# Changing a nanobody against the bacterial putative regulatory protein J6B35_06310

The target, J6B35_06310: MKLVNIGFGNLINADRVVAVISPESAPAKRMIQECKERAQLIDATHGRKTKGVIITDSDNVVLSFLTAEQLLARFNDQKGGQGFGFEE

The starting nanobody, numbered sequentially along its chain: EVQLQASGGGFVQPGGSLRLSCAASGYTSSLRFMGWFRQAPGKEREFVSAIINIGGSYTYYADSVKGRFTISRDNSKNTVYLQMNSLRAEDTATYYCAPILFLSDSGSGTYVLYWGQGTQVTVSS

Predicted structure:
């Protein structure tokens, strides 16, 4: 088990993270609203603007003030993925 | 670990259709963010489509395939499909499926956990 800080000392088990996405796309906005309606939305922003969306294998979605890119960097060491087409 | 096999490619005329399949096997059933990518000879691999399944189904498409391609997932959770309609010569490529860790809003930035074997799609007169 590897715990990762996603803001304000909130820890998440990186082994349970499916993906990280930006909150700005239409699919992401719909997902966030629908997860909220199903009581599967965990708000870890402490009132700050949501900049990253964490998707878990328990069908919960976690909101963070860290950007999806910052979250990716923290989780990527655990997953061993490849990046391509990355602009920034 | 997890093995991904893309299949269903073939030779088709312009305007035709194909359906690709991506079967996953191995140790994890948590592959919920899956994508299709393609690579034409002499070009870089590019994003085509993606699907996330978490209580609901949420889909992403590259602009070049919107309205022509449809991604879907079997309720059994181990097979993802890409229905490709109105095919054009520029769709000719090797198509790959892969689990995604990160996808930018436009698909221009992507982190893929690992690649499976591809399937060839050829669109020609």
């Amino acid at each position: 088990m590897k715990l990762v800080n996603i803001g304000f000392g909130n820890l998440i088990n990186a082994d349970r993270v499916v993906a990280v996405i930006s909150p700005e796309s239409a699919p992401a906005k719909r997902m966030i609203q629908e997860c909220k309606e199903r009581a599967q939305l965990i708000d870890a922003t402490h009132g700050r603007k949501t900049k990253g969306v964490i998707i878990t294998d328990s069908d919960n979605v976690v909101l963070s003030f860290l950007t999806a890119e910052q979250l990716l960097a923290r989780f990527n060491d655990q997953k061993g993925g490849q990046g391509f087409g990355f602009e920034e | 670990e997890v093995q991904l096999q893309a299949s269903g490619g073939g030779f088709v005329q312009p305007g035709g259709s194909l359906r690709l399949s991506c079967a996953a096997s191995g140790y994890t059933s948590s592959l919920r963010f899956m994508g299709w990518f393609r690579q034409a000879p002499g070009k870089e691999r590019e994003f085509v489509s993606a699907i996330i399944n978490i209580g609901g189904s949420y889909t992403y498409y590259a602009d070049s395939v919107k309205g022509r391609f449809t991604i879907s997932r079997d309720n059994s959770k181990n097979t993802v499909y890409l229905q490709m309609n109105s095919l054009r010569a520029e769709d000719t490529a090797t198509y790959y499926c892969a689990p995604i860790l990160f996808l930018s809003d436009s698909g221009s930035g992507t982190y893929v956990l690992y690649w499976g074997q591809g399937t060839q799609v050829t669109v020609s007169s």

All structures and effects on binding here are computed rather than measured, and may be mistaken.

## 1. Y111G

Y111G, in CDR3, ranks worse than the starting design, which remains the running best. The binder's Tyr111 rests against the target's Leu72, Asn76, Gln82 and Gly83, whereas glycine only grazes target Gly85 and Phe86. Binder Leu103 gains a backbone hydrogen bond with target Val20, but this apparently cannot make up for the missing side chain.

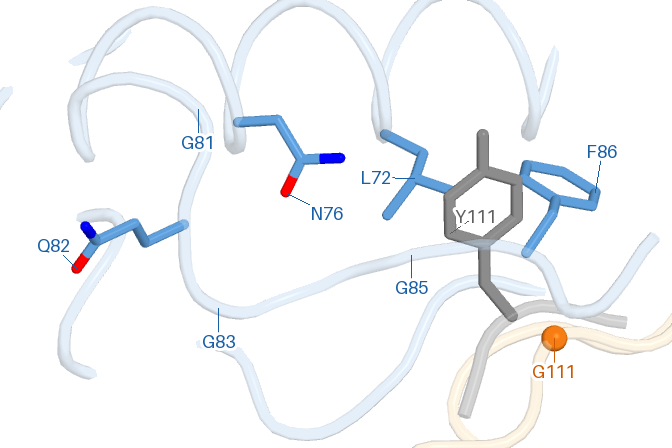
Y111G near target Leu72, Asn76 and Gln82, with the old side chain in gray, the new residue in orange and target residues in blue. Each close-up shows one of several predicted models, with close polar atoms joined by dashes; the text follows the consensus of the predictions, so the two can differ.

## 2. T110L

The CDR3 mutant T110L ranks far worse. Thr110 lies against the target's Phe84, and their backbones share a hydrogen bond. With leucine, the nanobody cannot be placed reliably on the target. The larger side chain may not fit where the two chains run so close.

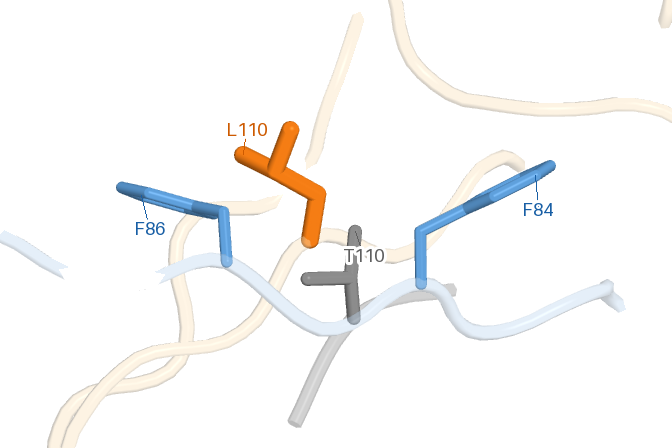
T110L with target Phe84 and Phe86.

## 3. Y58L/L101R

Changing CDR2 and CDR3 together with Y58L/L101R gives a much worse rank. Binder Tyr58 covers target Arg30, Met31 and Glu34 and hydrogen bonds to the glutamate. Binder Leu101 pairs its backbone with target Val20 and contacts Leu72 and Lys79. The mutant's pose is uncertain, and the lost tyrosine, the added charge or both could be responsible.

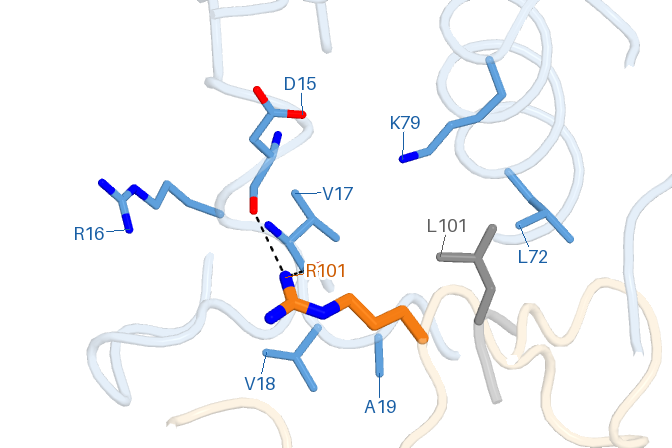
L101R with target residues including Val18, Ala19, Leu72 and Lys79.

## 4. L103P

L103P in CDR3 ranks far worse. Leu103 only brushes the target's Val20 and Ile21, yet proline leaves no dependable model of the complex. Proline restricts the backbone and lacks an amide hydrogen, so it probably keeps the loop from lying along this target strand.

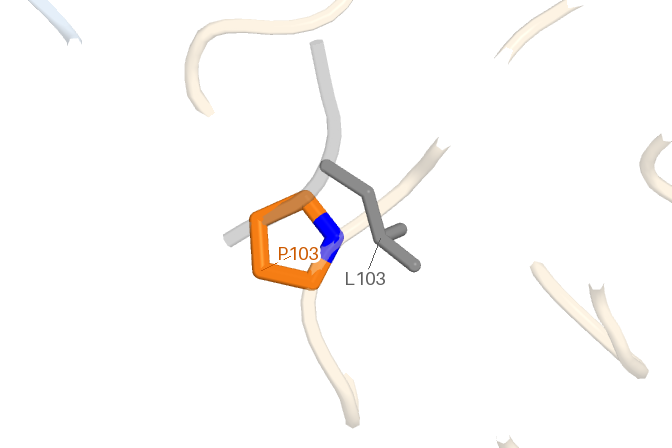
L103P, with the mutant laid onto the earlier design's pose.

## 5. V112F

With V112F in CDR3, the design ranks much worse. Val112 makes a backbone hydrogen bond with the target's Gln82, while the mutant has no trustworthy placement. Phenylalanine has the same backbone groups, so the difficulty may lie in accommodating its ring.

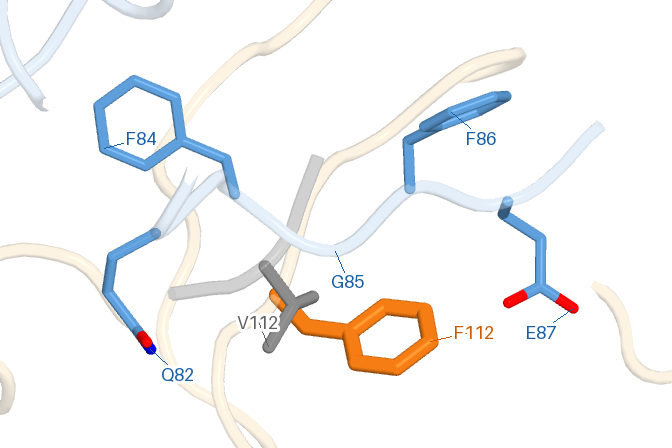
V112F with target Gln82, Phe84, Phe86 and Glu87.

## 6. D105T/V112L

The double CDR3 mutant D105T/V112L ranks far worse. Beforehand, binder Asp105 hydrogen bonds to target Ser22 and sits against Glu24 and Ser25, and binder Val112 pairs with target Gln82. Afterwards the pose is too uncertain to read. Extra bulk at 112 would echo V112F, but losing the aspartate could matter as much.

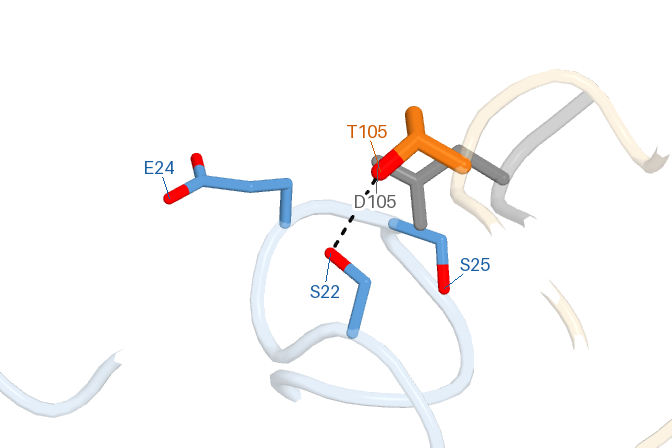
D105T with target Ser22, Glu24 and Ser25.

## 7. I54D/S108V

I54D/S108V, spanning CDR2 and CDR3, ranks much worse, so the starting design is still the running best. Binder Ile54 nestles against target Met31, Ile55 and Asp59, while binder Ser108 skims target residues 85 to 87. No reliable complex emerges for the mutant. A carboxylate among hydrophobic groups and beside another aspartate is plausibly costly, although the two changes are not separated.

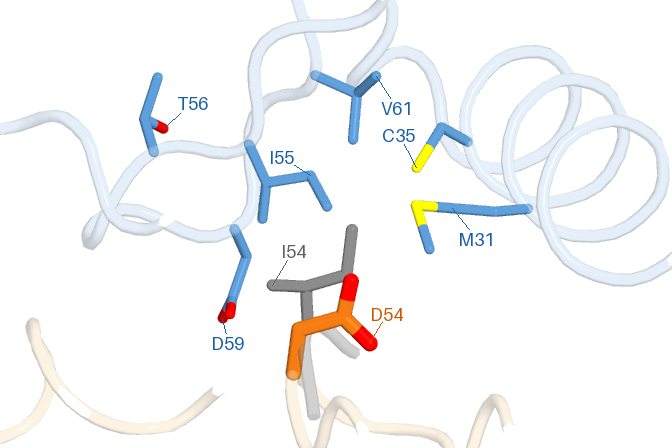
I54D with target Met31, Ile55, Asp59 and Val61.

## 8. F102L

F102L in CDR3 ranks better and becomes the running best. Phe102 contacts the target's Ala68, Leu72 and Phe86. Leucine keeps the first two, gives up Phe86 and adds Val20 and Glu69. Next door, binder Leu103 gains backbone hydrogen bonds with target Val20 and Ser22. The smaller hydrophobic side chain seems to let the loop settle along the strand while still touching the helix.

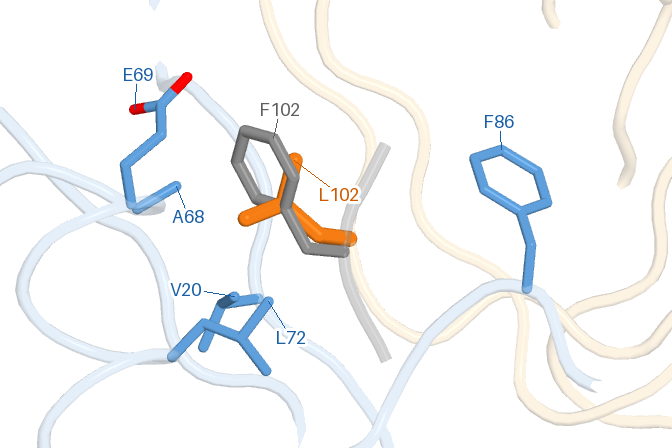
F102L with target Val20, Ala68, Glu69, Leu72 and Phe86.

## 9. T110S

Added to F102L, the CDR3 change T110S ranks worse and is dropped. In the running best, Thr110 has only a glancing contact with target Phe86, and serine has no consistent partner. These contacts explain little, though threonine's branched side chain might help shape the loop.

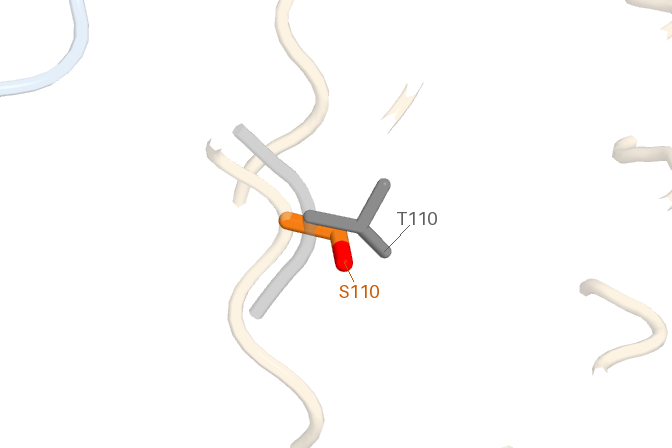
T110S, with no target residue close enough to be drawn.

## 10. L102I/S104K

The CDR3 pair L102I/S104K ranks worse than the running best. Isoleucine retains target Ala68 and Leu72 but loses Val20 and Glu69. At binder position 104, a hydrogen bond to target Glu69 becomes a salt bridge. Elsewhere, binder Asp105 gains contact with target Ser25, and binder Ile52 loses target Met31. Neither change can be blamed alone, but a new salt bridge evidently does not guarantee a better design.

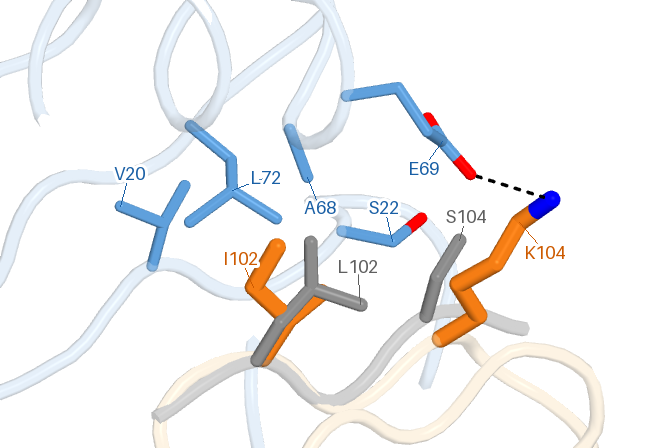
L102I/S104K with target Val20, Ser22, Ala68, Glu69 and Leu72.

## 11. Y58F

Y58F in CDR2 ranks far worse. In the running best, Tyr58 lies on the target helix at Arg30, Met31 and Glu34 and hydrogen bonds to Glu34 and Arg38. Phenylalanine lacks only the hydroxyl, yet the nanobody's placement becomes uncertain. This suggests that the hydroxyl's polar contacts help anchor CDR2.

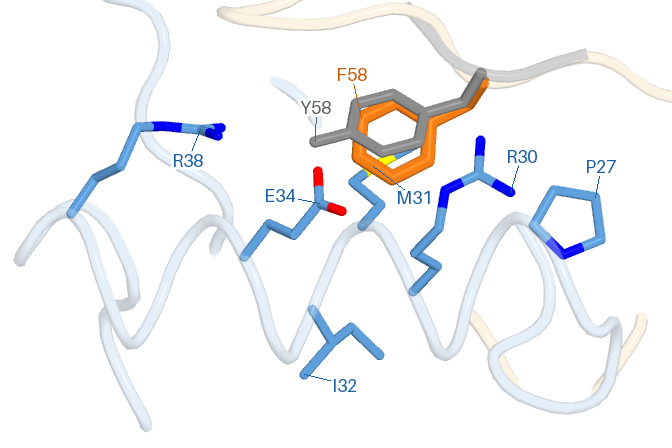
Y58F laid onto the earlier design's pose, with target Arg30, Met31, Glu34 and Arg38.

## 12. L113P

A worse rank follows L113P, near the end of CDR3. Leu113 lightly touches target Phe84 and Gly85, whereas proline makes no lasting contact, and binder Leu102 loses target Glu69. A constraint at the base of the loop may shift residues farther along it.

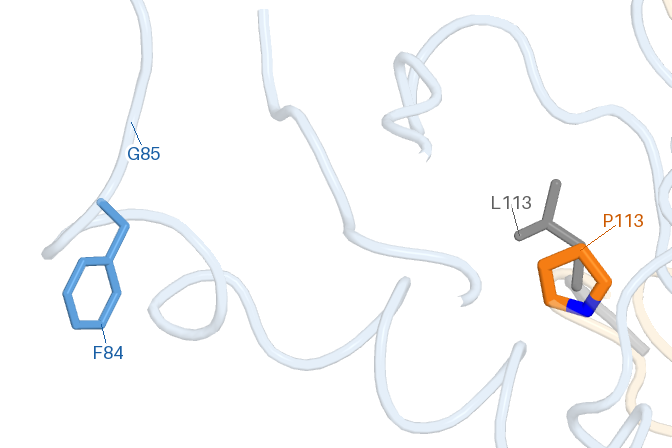
L113P with target Phe84 and Gly85.

## 13. Y111K

The CDR3 mutant Y111K ranks far better, and the change joins F102L in the running best. Tyrosine contacts target Leu72 and Gly85, while lysine contacts Leu72 and Phe86. Binder Ile54 now reaches target Val61, and binder Gly55 and Ser104 gain hydrogen bonds to target Asp59 and Ser22, respectively. Binder Leu102 loses target Glu69.

Lysine forms no salt bridge here. Its long, flexible chain may supply packing that glycine cannot, while leaving the interface freer to adjust than tyrosine does.

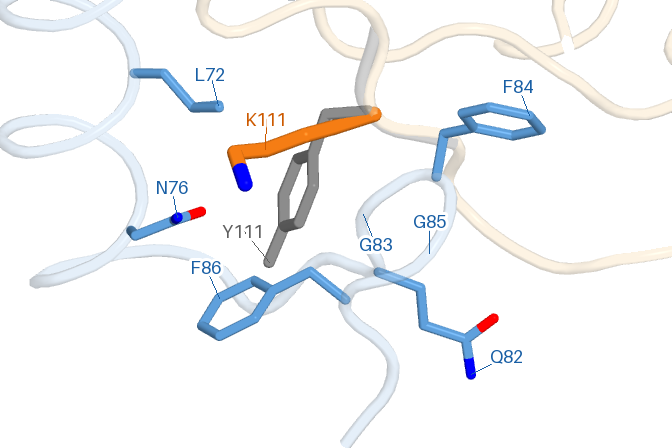
Y111K with target residues including Leu72, Gly85 and Phe86.

## 14. S104P

S104P in CDR3 ranks worse than the new running best. Ser104 hydrogen bonds to target Ser22 and Glu69, which proline merely brushes, and binder Ser106 also loses its bond to Glu69. Binder Leu101, Leu103 and Asp105 gain packing, but apparently too little to offset the lost polar contacts.

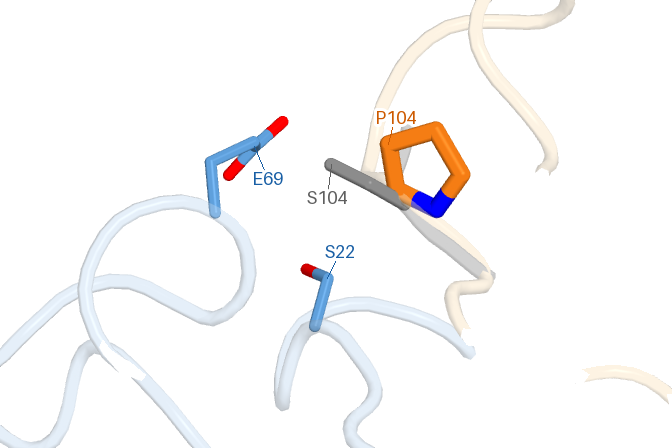
S104P with target Ser22 and Glu69.

## 15. Y58K

With Y58K in CDR2, the design ranks much worse. Tyrosine's fit against the target helix, with hydrogen bonds to Glu34 and Arg38, gives way to an unreliable pose. Lysine could in principle pair with target Glu34, but this result and Y58F together suggest that the site favors a ring bearing a hydroxyl.

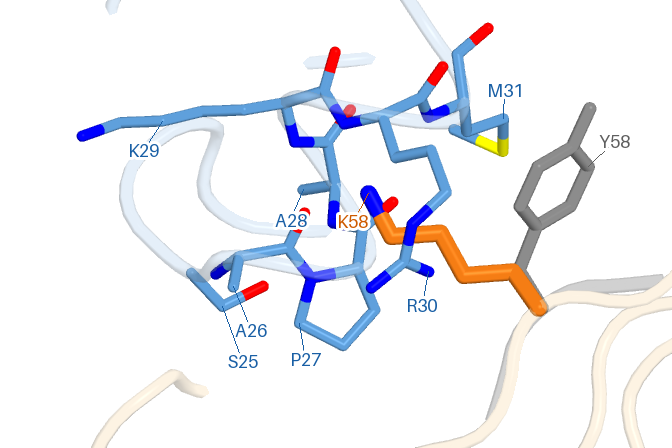
Y58K with target Ser25 through Met31.

## 16. L113N

L113N in CDR3 ranks far worse. Neither leucine nor asparagine holds a contact with the target in this background, so direct contacts do not explain the result. The losses appear in CDR2, where binder Ile54 leaves target Val61, and binder Gly55 and Tyr58 lose hydrogen bonds to target Asp59 and Arg38. As L113P also suggests, leucine may support the nanobody's own loop structure.

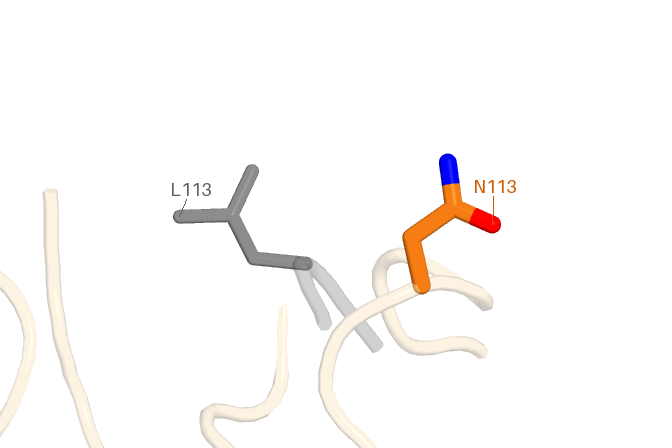
L113N, with the old binder laid onto the new pose.

## 17. F33V/T110S

F33V/T110S, in CDR1 and CDR3, ranks better, and both changes are carried forward. Val33 keeps phenylalanine's contacts with target Ala19 and Ile21 and adds Ile55. Binder Arg32 also reaches target Ile55 and gains hydrogen bonds to the backbone of Thr56 and Ser58, although binder Gly55 and Ser104 lose their hydrogen bonds to the target.

Position 110 has no persistent target contact before or after. Since T110S alone ranks worse in an earlier background, the smaller valine may be the helpful change, perhaps by letting CDR1 approach more closely. No mutant isolates it, however.

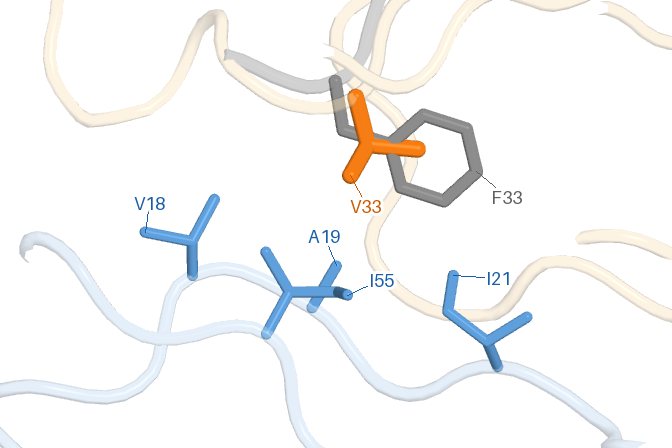
F33V with target Val18, Ala19, Ile21 and Ile55.

## 18. R32K

R32K in CDR1 ranks about the same, and the running best keeps arginine. Lysine preserves the salt bridge with target Asp59 and much of the packing, but loses the hydrogen bonds to the backbone of target Thr56, Asp57 and Ser58. Binder Leu101 also loses target Phe86. Positive charge and reach seem to matter more here than those bonds.

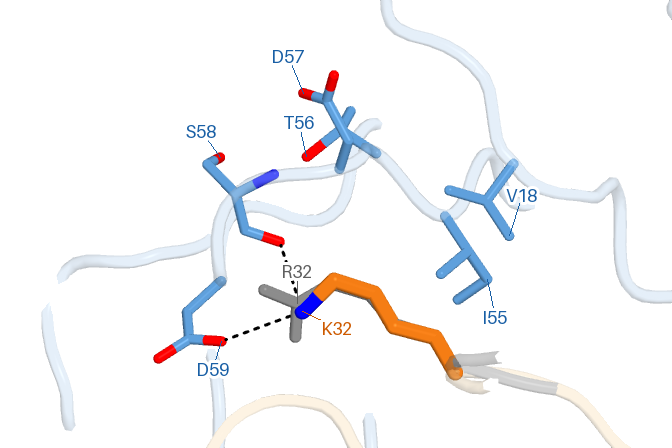
R32K with target Val18 and Ile55 through Asp59.

## 19. S29G

The CDR1 change S29G leaves the rank essentially unchanged and is not kept. Ser29 only skims target Val18 and Asp57. Glycine has no regular contact, and binder Arg32 loses its contact with Val18, so this edge of the interface appears tolerant.

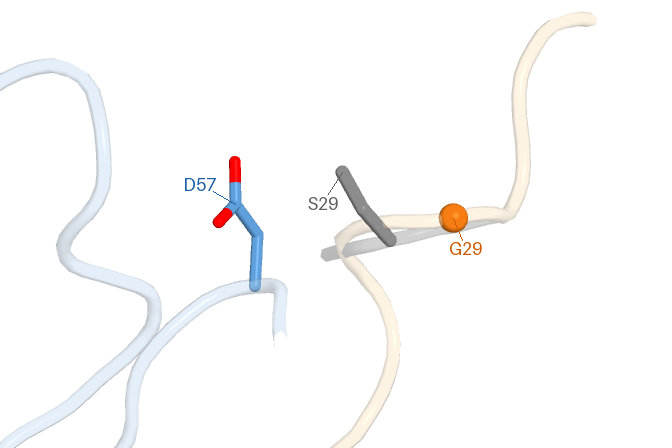
S29G with target Asp57.

## What the predictions favor

The best design overall carries F33V/F102L/T110S/Y111K. It ranks far better than the start, and its interface is predicted with confidence.

Its sequence: EVQLQASGGGFVQPGGSLRLSCAASGYTSSLRVMGWFRQAPGKEREFVSAIINIGGSYTYYADSVKGRFTISRDNSKNTVYLQMNSLRAEDTATYYCAPILLLSDSGSGSKVLYWGQGTQVTVSS

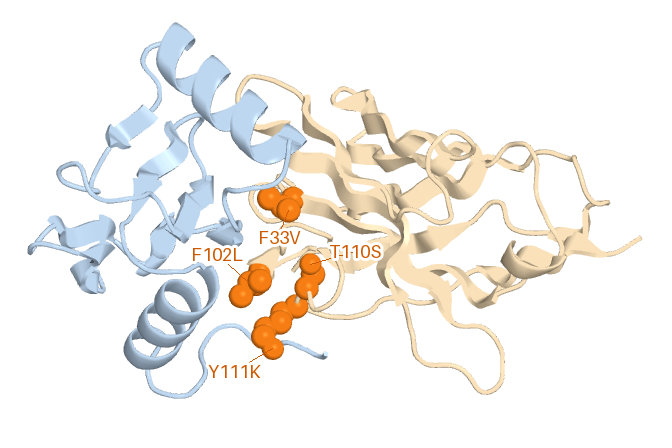
The whole final complex, with the target pale blue, the binder pale orange and side chains that differ from the start as orange spheres.

In CDR3, the predictions favor backbone pairing of binder Leu101 and Leu103 with target Val20, and of Leu103 with target Ser22. Leucine is preferred to phenylalanine at binder position 102, between target Val20 and the helix bearing Ala68 and Leu72. Lysine is the best residue tried at binder position 111, against target Phe86, while binder Val112 and framework Trp115 hydrogen bond to target Glu87.

In CDR2, they favor tyrosine at 58, bonded to target Glu34 and Arg38, and probably a hydrophobic residue at 54, facing target Met31, Ile55 and Val61. In CDR1, either arginine or lysine at 32 pairs with target Asp59. Valine at 33, tested only alongside T110S, fits against target Ala19, Ile21 and Ile55.

The predictions disfavor proline at binder positions 103, 104 and 113, added bulk at 110 and 112, glycine at 111, and every replacement tried for Tyr58. They also favor leaving binder Leu113 in place, even though it scarcely meets the target.